Researcher: A phenylalanine juts from a loop of our target, bacterial ornithine carbamoyltransferase, and a 65-residue minibinder starts out gathered around its ring.

The target sequence: MVRHLLAIRDLSSEDLQAILALSEAPYSHALQQKGVALYFEKPSARTRNSMELATAQLGGHPVYLQPNELGIGTRESVEDVTRTLACYHAIIAARVFDHALLEQMAALNAAPVLNMLSATDHPLQALADLLTIKQLLGRIEGARVAFIGEANNVARSLAEGCALLGADFRIASPSGFGFGRPMLGVNQVIDPAEAIDGADIVYSDVWVSMGDEDSAERREIFAPYQVDADLMAKAPGAHFLHCLPARRGEEVTAEVIDGPQSAVWRQAENRMHTARGVMLWLAGASA

The starting binder: MGEGINDLTDKELKQLLKAYSREYPDAEFFSGVPDPEKFEFNDETRKEFRKFLRQIPGFDSFLDQ

Predicted starting complex, target first:
Amino acid sequence: MVRHLLAIRDLSSEDLQAILALSEAPYSHALQQKGVALYFEKPSARTRNSMELATAQLGGHPVYLQPNELGIGTRESVEDVTRTLACYHAIIAARVFDHALLEQMAALNAAPVLNMLSATDHPLQALADLLTIKQLLGRIEGARVAFIGEANNVARSLAEGCALLGADFRIASPSGFGFGRPMLGVNQVIDPAEAIDGADIVYSDVWVSMGDEDSAERREIFAPYQVDADLMAKAPGAHFLHCLPARRGEEVTAEVIDGPQSAVWRQAENRMHTARGVMLWLAGASA
Amino acid sequence: MGEGINDLTDKELKQLLKAYSREYPDAEFFSGVPDPEKFEFNDETRKEFRKFLRQIPGFDSFLDQ
Repeated sequence: MVRHLLAIRDLSSEDLQAILALSEAPYSHALQQKGVALYFEKPSARTRNSMELATAQLGGHPVYLQPNELGIGTRESVEDVTRTLACYHAIIAARVFDHALLEQMAALNAAPVLNMLSATDHPLQALADLLTIKQLLGRIEGARVAFIGEANNVARSLAEGCALLGADFRIASPSGFGFGRPMLGVNQVIDPAEAIDGADIVYSDVWVSMGDEDSAERREIFAPYQVDADLMAKAPGAHFLHCLPARRGEEVTAEVIDGPQSAVWRQAENRMHTARGVMLWLAGASA
Repeated sequence: MGEGINDLTDKELKQLLKAYSREYPDAEFFSGVPDPEKFEFNDETRKEFRKFLRQIPGFDSFLDQ
């Protein structure tokens, strides 16, 4: 049976736990003499670096691919490109805008397909987040996770993992910026203090893209959602997480992200470890 | 680092147009897009689509990831 990972919601809780366990396993040569295709419709430095190193740690050969090389959906069909890559690579990993492209590739069952990042889902980040939570708390079940900001692909993927593993996920968003429809196991609120009260984990992400100069209105809307020392004091034992890059003075203050409650660098390192764990799982490993 | 909405190429905008025409079929922008596969941007539609993208929850953070 060919395994895929397109979204965290597609995993069983047992498979998610196996991936996290494999992320802490000793390095192996499971991908020796095998390729891993790393297709990027748009560059993503953290994803590329963590996937390339994780592939190398498994003895595999990462191959970086760009849109003009493959001509997917223009020069060649999605199906023909997928079958061609499957001739050479043990895993086809892709960062795409449209999640439906990943579904088309996976439906062939020609090789394992891994979503490195899509507009709607970020499973690699969620895996790193969950591993970090497990390392910080010694458990995931019963963890209280407060996401402060907009309901984006990071928030969705983490919420799905929390639901699968029995963690409590709360999100505080401005009106109109939450999940547009109810999600199982997710508590949505407006007030960030309500979300953070009693939290074990406080999580934020950027409000605006770094290159978006037409963002003054969004900054004004999100200003009450800044994670600062006063907000963190409502959960004094909590750890602060951020998927990065962070904008100090916007979604989080320097005092918080650079302070003693911050675990963002462990979180960033775990991107590599969980990339390795999921590639082992895709290759057929079990915990 | 991430890139802003203004740096997206027409090819990238077209991929997003196809995805979001399915996710937000009732959005006003798509009333002028009967066939997303054949749609071609001009200066005005490019500007209007970028405005649409800025309103999508989570889109800005996706670009920085």

Modeller: That ring is the target's Phe97, met by the binder's Leu8, first helix and Phe62. All structures and binding effects here are computed, and none is measured.

Researcher: Would I56A be considered an affinity-maturing change?

Modeller: Yes, it is predicted to mature affinity, and becomes the incumbent, our best design so far. In a binder loop, Ile56 only grazes the target's Glu150; alanine grazes Arg218 too. Binder Pro57 gains packing on target Phe177, and binder Glu23 a salt bridge to target Arg156, so trimming may help the surroundings settle.

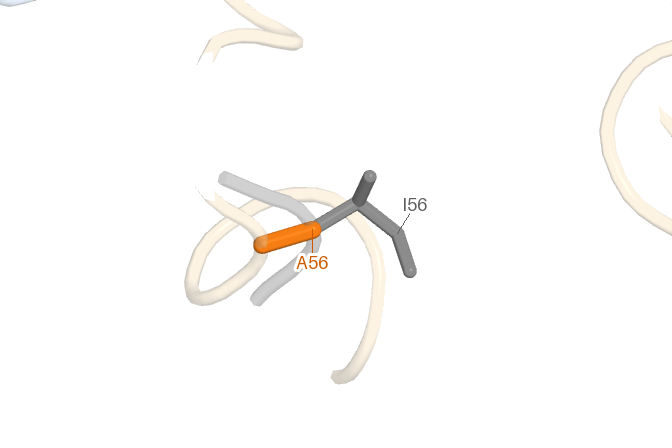
I56A, with the old side chain gray and the new one orange; target residues are blue in close-ups, but none is near enough here. Each close-up shows one of several predicted models, with close polar atoms joined by dashes; only those that persist from model to model count as bonds in the text.

Researcher: In what direction, if any, would E12I move binding?

Modeller: Sharply downward, by prediction, so we drop it. Glu12, in the binder's first helix, rests against the target's Phe97. Isoleucine yields no reliable bound arrangement to inspect; perhaps its branching near the backbone suits this spot poorly.

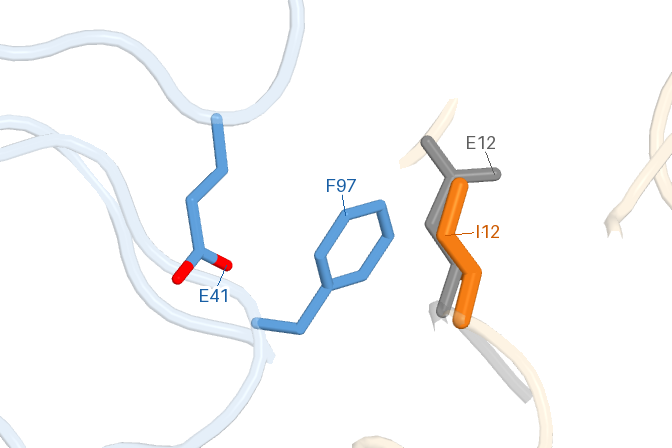
E12I with target Glu41 and Phe97.

Researcher: Is Q15A favourable or unfavourable?

Modeller: Favourable in the model, and it joins the incumbent. Gln15, in the same helix, packs against the target's Phe97, whereas alanine just brushes Phe97 and Asp98. Binder Lys18 gains a salt bridge to Asp98, suggesting that a smaller side chain lets a neighbour reach its partner.

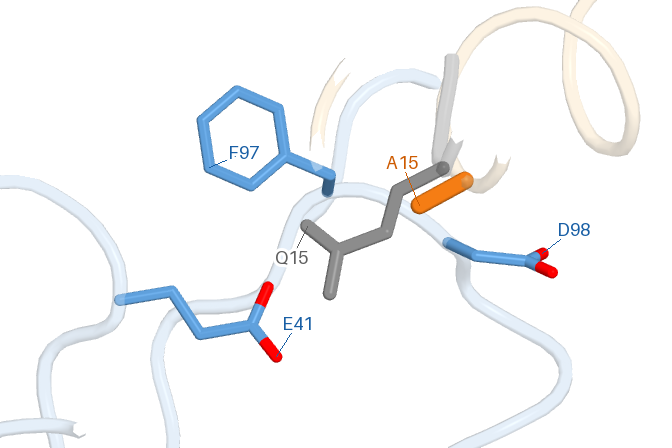
Q15A with target Glu41, Phe97 and Asp98.

Researcher: Would Q55I tighten or loosen the grip?

Modeller: Loosen it greatly, the prediction says, so Gln55 stays. From the binder's third helix it skims the target's Phe177 and Arg218; isoleucine also skims Glu217. A greasy group may be ill suited to that charged rim. Farther off, binder Leu8 loses target Phe97, and binder Arg22 its salt bridge to target Asp98.

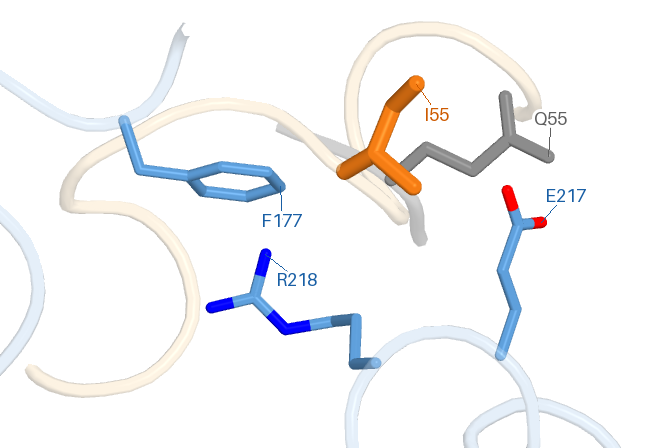
Q55I with target Phe177, Glu217 and Arg218.

Researcher: Should R22A+L63E be avoided?

Modeller: Not necessarily; it is predicted to be neutral, and the incumbent stands. The binder shifts, and position 22 in its first helix trades a salt bridge to target Asp98 for a backbone hydrogen bond to Arg181. Position 63, in the fourth helix, moves its backbone bond from target Lys42 to Arg95 and gains a salt bridge to Arg247. Gains and losses may cancel.

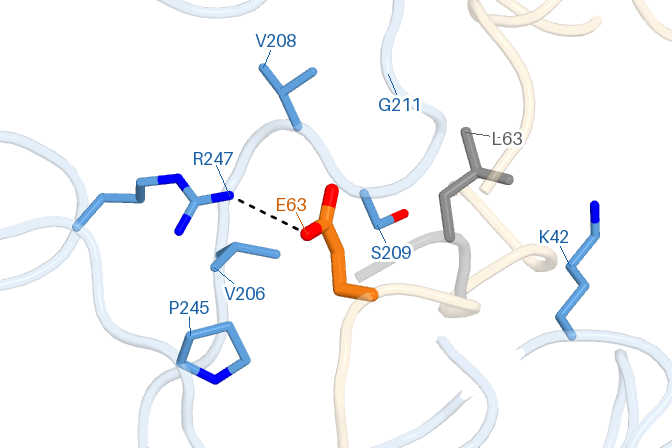
L63E with nearby target residues, including Lys42, Ser209 and Arg247.

Researcher: Would L63I+D64Q mature affinity?

Modeller: No, it erodes predicted affinity and is set aside. Ile63 packs on the target's Lys42 but lacks leucine's backbone bond to it. Gln64 gives up aspartate's hydrogen bond to the backbone of target Met210 and makes one to Arg247. Either lost bond could matter; this variant cannot separate them.

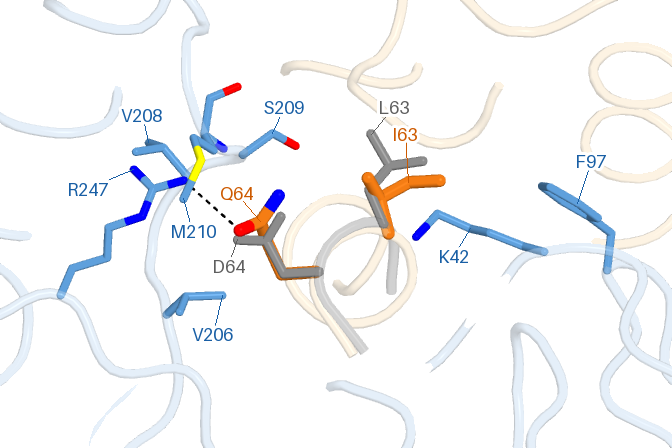
L63I+D64Q with target residues including Lys42, Ser209, Met210 and Arg247.

Researcher: Which way would A15R move binding?

Modeller: Steeply downward in the prediction, so Ala15 remains. Alanine sits lightly by the target's Phe97 and Asp98. Arginine could in principle pair with Asp98, yet no trustworthy complex emerges. Since alanine also beats glutamine, I infer that room is limited.

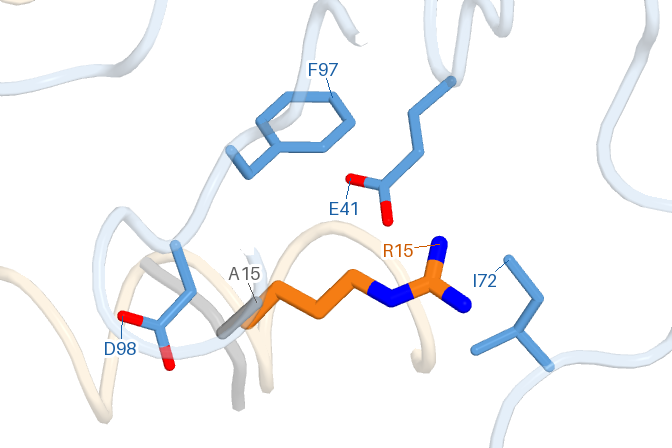
A15R with target Glu41, Ile72, Phe97 and Asp98.

Researcher: Is Q55E+D64S favourable or unfavourable?

Modeller: Unfavourable as modelled, and we keep neither. Glu55 skims the target's Phe177 and Arg218 just as glutamine does. Ser64 loses aspartate's bond to the target's Met210 backbone and its close packing on Ser209 and Pro245. Serine may be too short, though the new charge at 55 could also contribute.

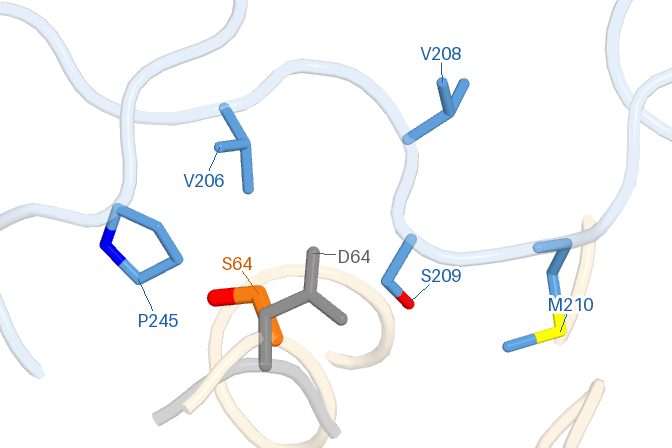
D64S with target Val206, Val208, Ser209, Met210 and Pro245.

Researcher: Would P57Y tighten or loosen the grip?

Modeller: It is expected to loosen it, so the binder's loop keeps Pro57. Proline lies against the target's Phe177, while tyrosine makes only glancing contact with Glu150, Ala151, Asn152 and Gly180. Binder Ser61 also loses its hydrogen bond to target Asn152. The compact, rigid ring probably fits and shapes the loop better.

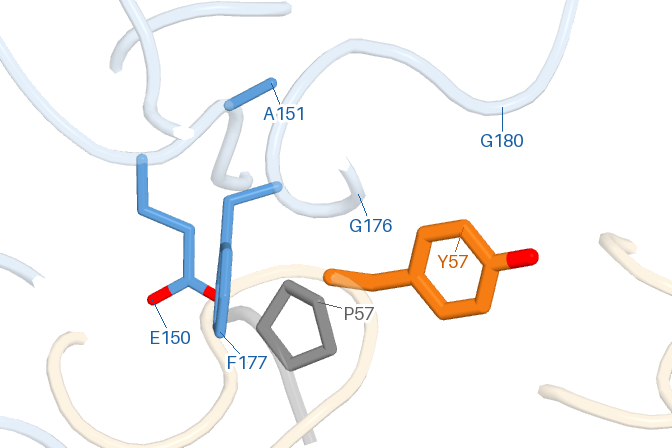
P57Y with target residues including Glu150, Phe177 and Gly180.

Researcher: Should E12Q+F59I be avoided?

Modeller: No, it boosts predicted binding, and both mutations enter the incumbent. Gln12 packs on the target's Phe97 as glutamate does, minus the charge. Position 59, in the fourth helix, has no lasting target contact before or after. Binder Glu23 gains packing on target Arg156, but that hardly explains the gain, and neither mutation can be credited alone.

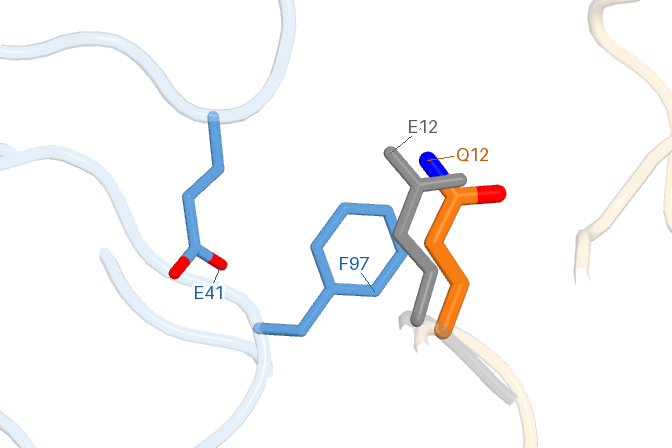
E12Q with target Glu41 and Phe97.

Researcher: Would A56V count as affinity-maturing?

Modeller: No, computed affinity stays about flat, and Ala56 is retained. Both side chains merely brush the target's Glu150, Phe177 and Arg218, while binder Ser61 switches its hydrogen bond from target Asn152 to Asp205. The position seems to tolerate valine, although the larger isoleucine fares worse than alanine.

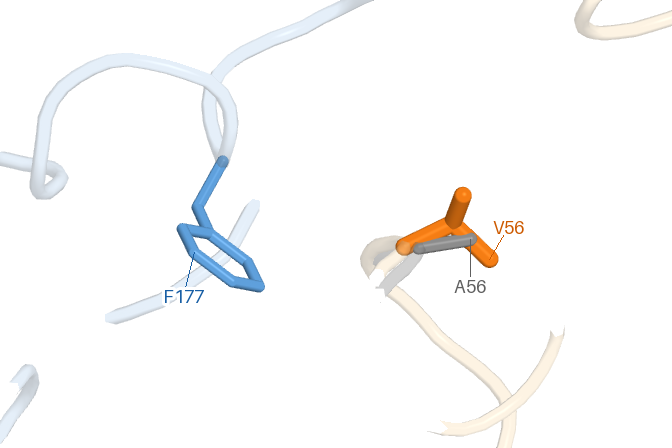
A56V with target Phe177.

Researcher: In what direction would L63I alone move binding?

Modeller: Far downward, according to the model, so Leu63 stays. Isoleucine keeps the backbone bond to the target's Lys42 but loses leucine's packing against it. Binder Leu8 also leaves target Phe97, and binder Gln65 leaves target His122. With glutamate tolerated in an earlier pair, the trouble may be branching beside the backbone, which helices accommodate poorly.

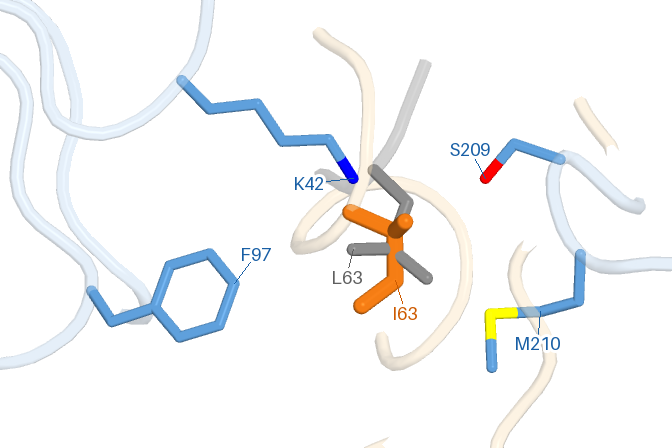
L63I with target Lys42, Phe97, Ser209 and Met210.

Researcher: Is E3K+S61E favourable or unfavourable?

Modeller: Strongly unfavourable by prediction, and both are discarded. In the binder's opening loop, Glu3 grazes the target's Lys42, whereas lysine finds no stable partner. In the fourth helix, Ser61 hydrogen-bonds to target Asn152; glutamate loses that bond and packs on Val206, close to the negative Asp205. Like-charge repulsion is plausible at either position.

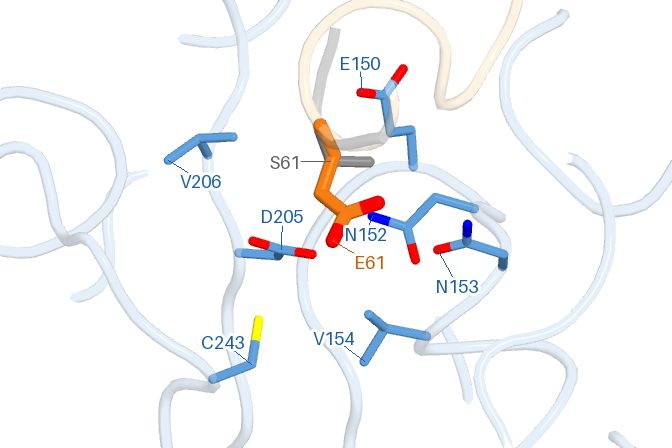
S61E with target residues including Asn152, Asp205 and Val206.

Researcher: Would D60E tighten or loosen the grip?

Modeller: Neither, the prediction suggests, so the incumbent keeps Asp60. In the fourth helix, either acid hydrogen-bonds to the target's Ser209 and lies near the negative Asp212. Glutamate replaces the salt bridge to Arg218 with packing. The preserved Ser209 bonds may explain the tolerance.

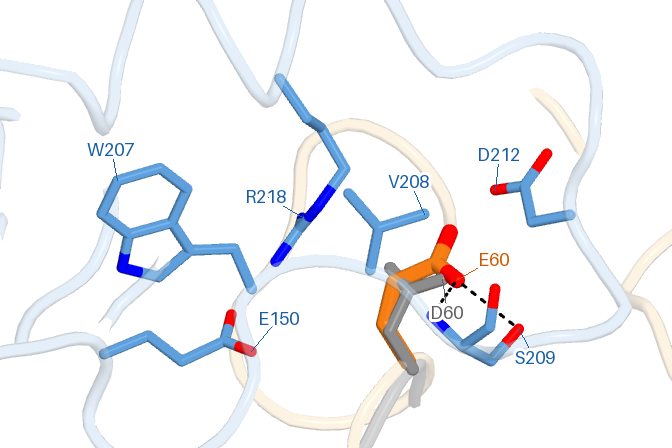
D60E with target residues including Ser209, Asp212 and Arg218.

Researcher: Should F62Y be avoided?

Modeller: Yes, predicted binding drops heavily, and Phe62 stays. From the fourth helix it nestles among the target's Arg95, Phe97, Leu117, Ser118 and Ala119, with a backbone bond to Arg95. Tyrosine retains only Phe97 and Ala119. This snug, largely nonpolar pocket probably has no room or partner for a hydroxyl.

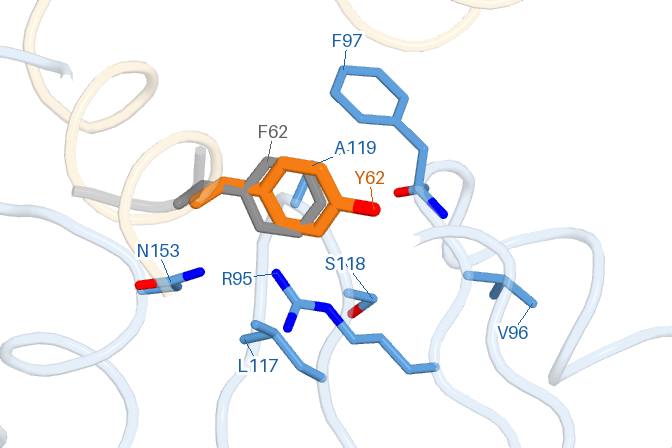
F62Y with target residues including Arg95, Phe97, Leu117 and Ala119.

Researcher: Would E3M be an affinity-maturing change?

Modeller: Yes, it matures affinity in the model and joins the incumbent. Where Glu3 only grazes the target's Lys42, methionine packs against it, plausibly along the lysine's hydrocarbon stem. Binder Gln65 gains a backbone bond to Lys42, though binder Arg54 loses its salt bridge to target Asp212.

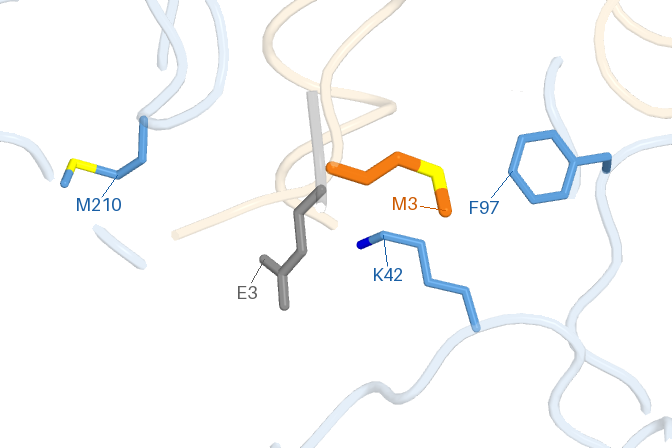
E3M with target Lys42, Phe97 and Met210.

Researcher: Which design is best overall?

Modeller: The one carrying E3M+E12Q+Q15A+I56A+F59I. It is predicted to bind far better than the start, with a confidently modelled interface.

Its sequence: MGMGINDLTDKQLKALLKAYSREYPDAEFFSGVPDPEKFEFNDETRKEFRKFLRQAPGIDSFLDQ

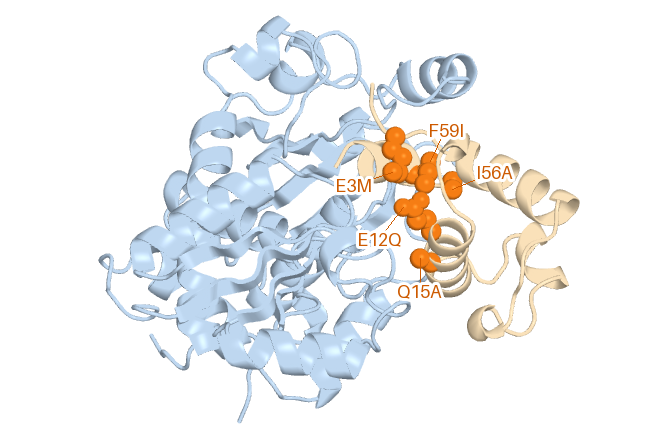
The final complex, with the target pale blue, the binder pale orange and side chains that differ from the start as orange spheres.

Researcher: What does this target want from a binder?

Modeller: The predictions favour surrounding the target's Phe97 with binder Leu8, an unbranched polar residue at 12, a small Ala15 and Phe62, which also meets target Leu117 and Ala119. They favour Met3 and Leu63 by the target's Lys42, a small residue at 56, and Pro57 against target Phe177.

Polar contacts complete the modelled interface: an acid at binder position 60 to target Ser209, Ser61 to target Asn152, and Asp64 to the target's Met210 backbone, though the case for those last two rests on paired mutations. Binder Lys18 and Glu23 form salt bridges to target Asp98 and Arg156.

The predictions argue against isoleucine at binder positions 12, 55 and 63, bulk at 15 and 57, a hydroxyl on Phe62, and the E3K+S61E pair.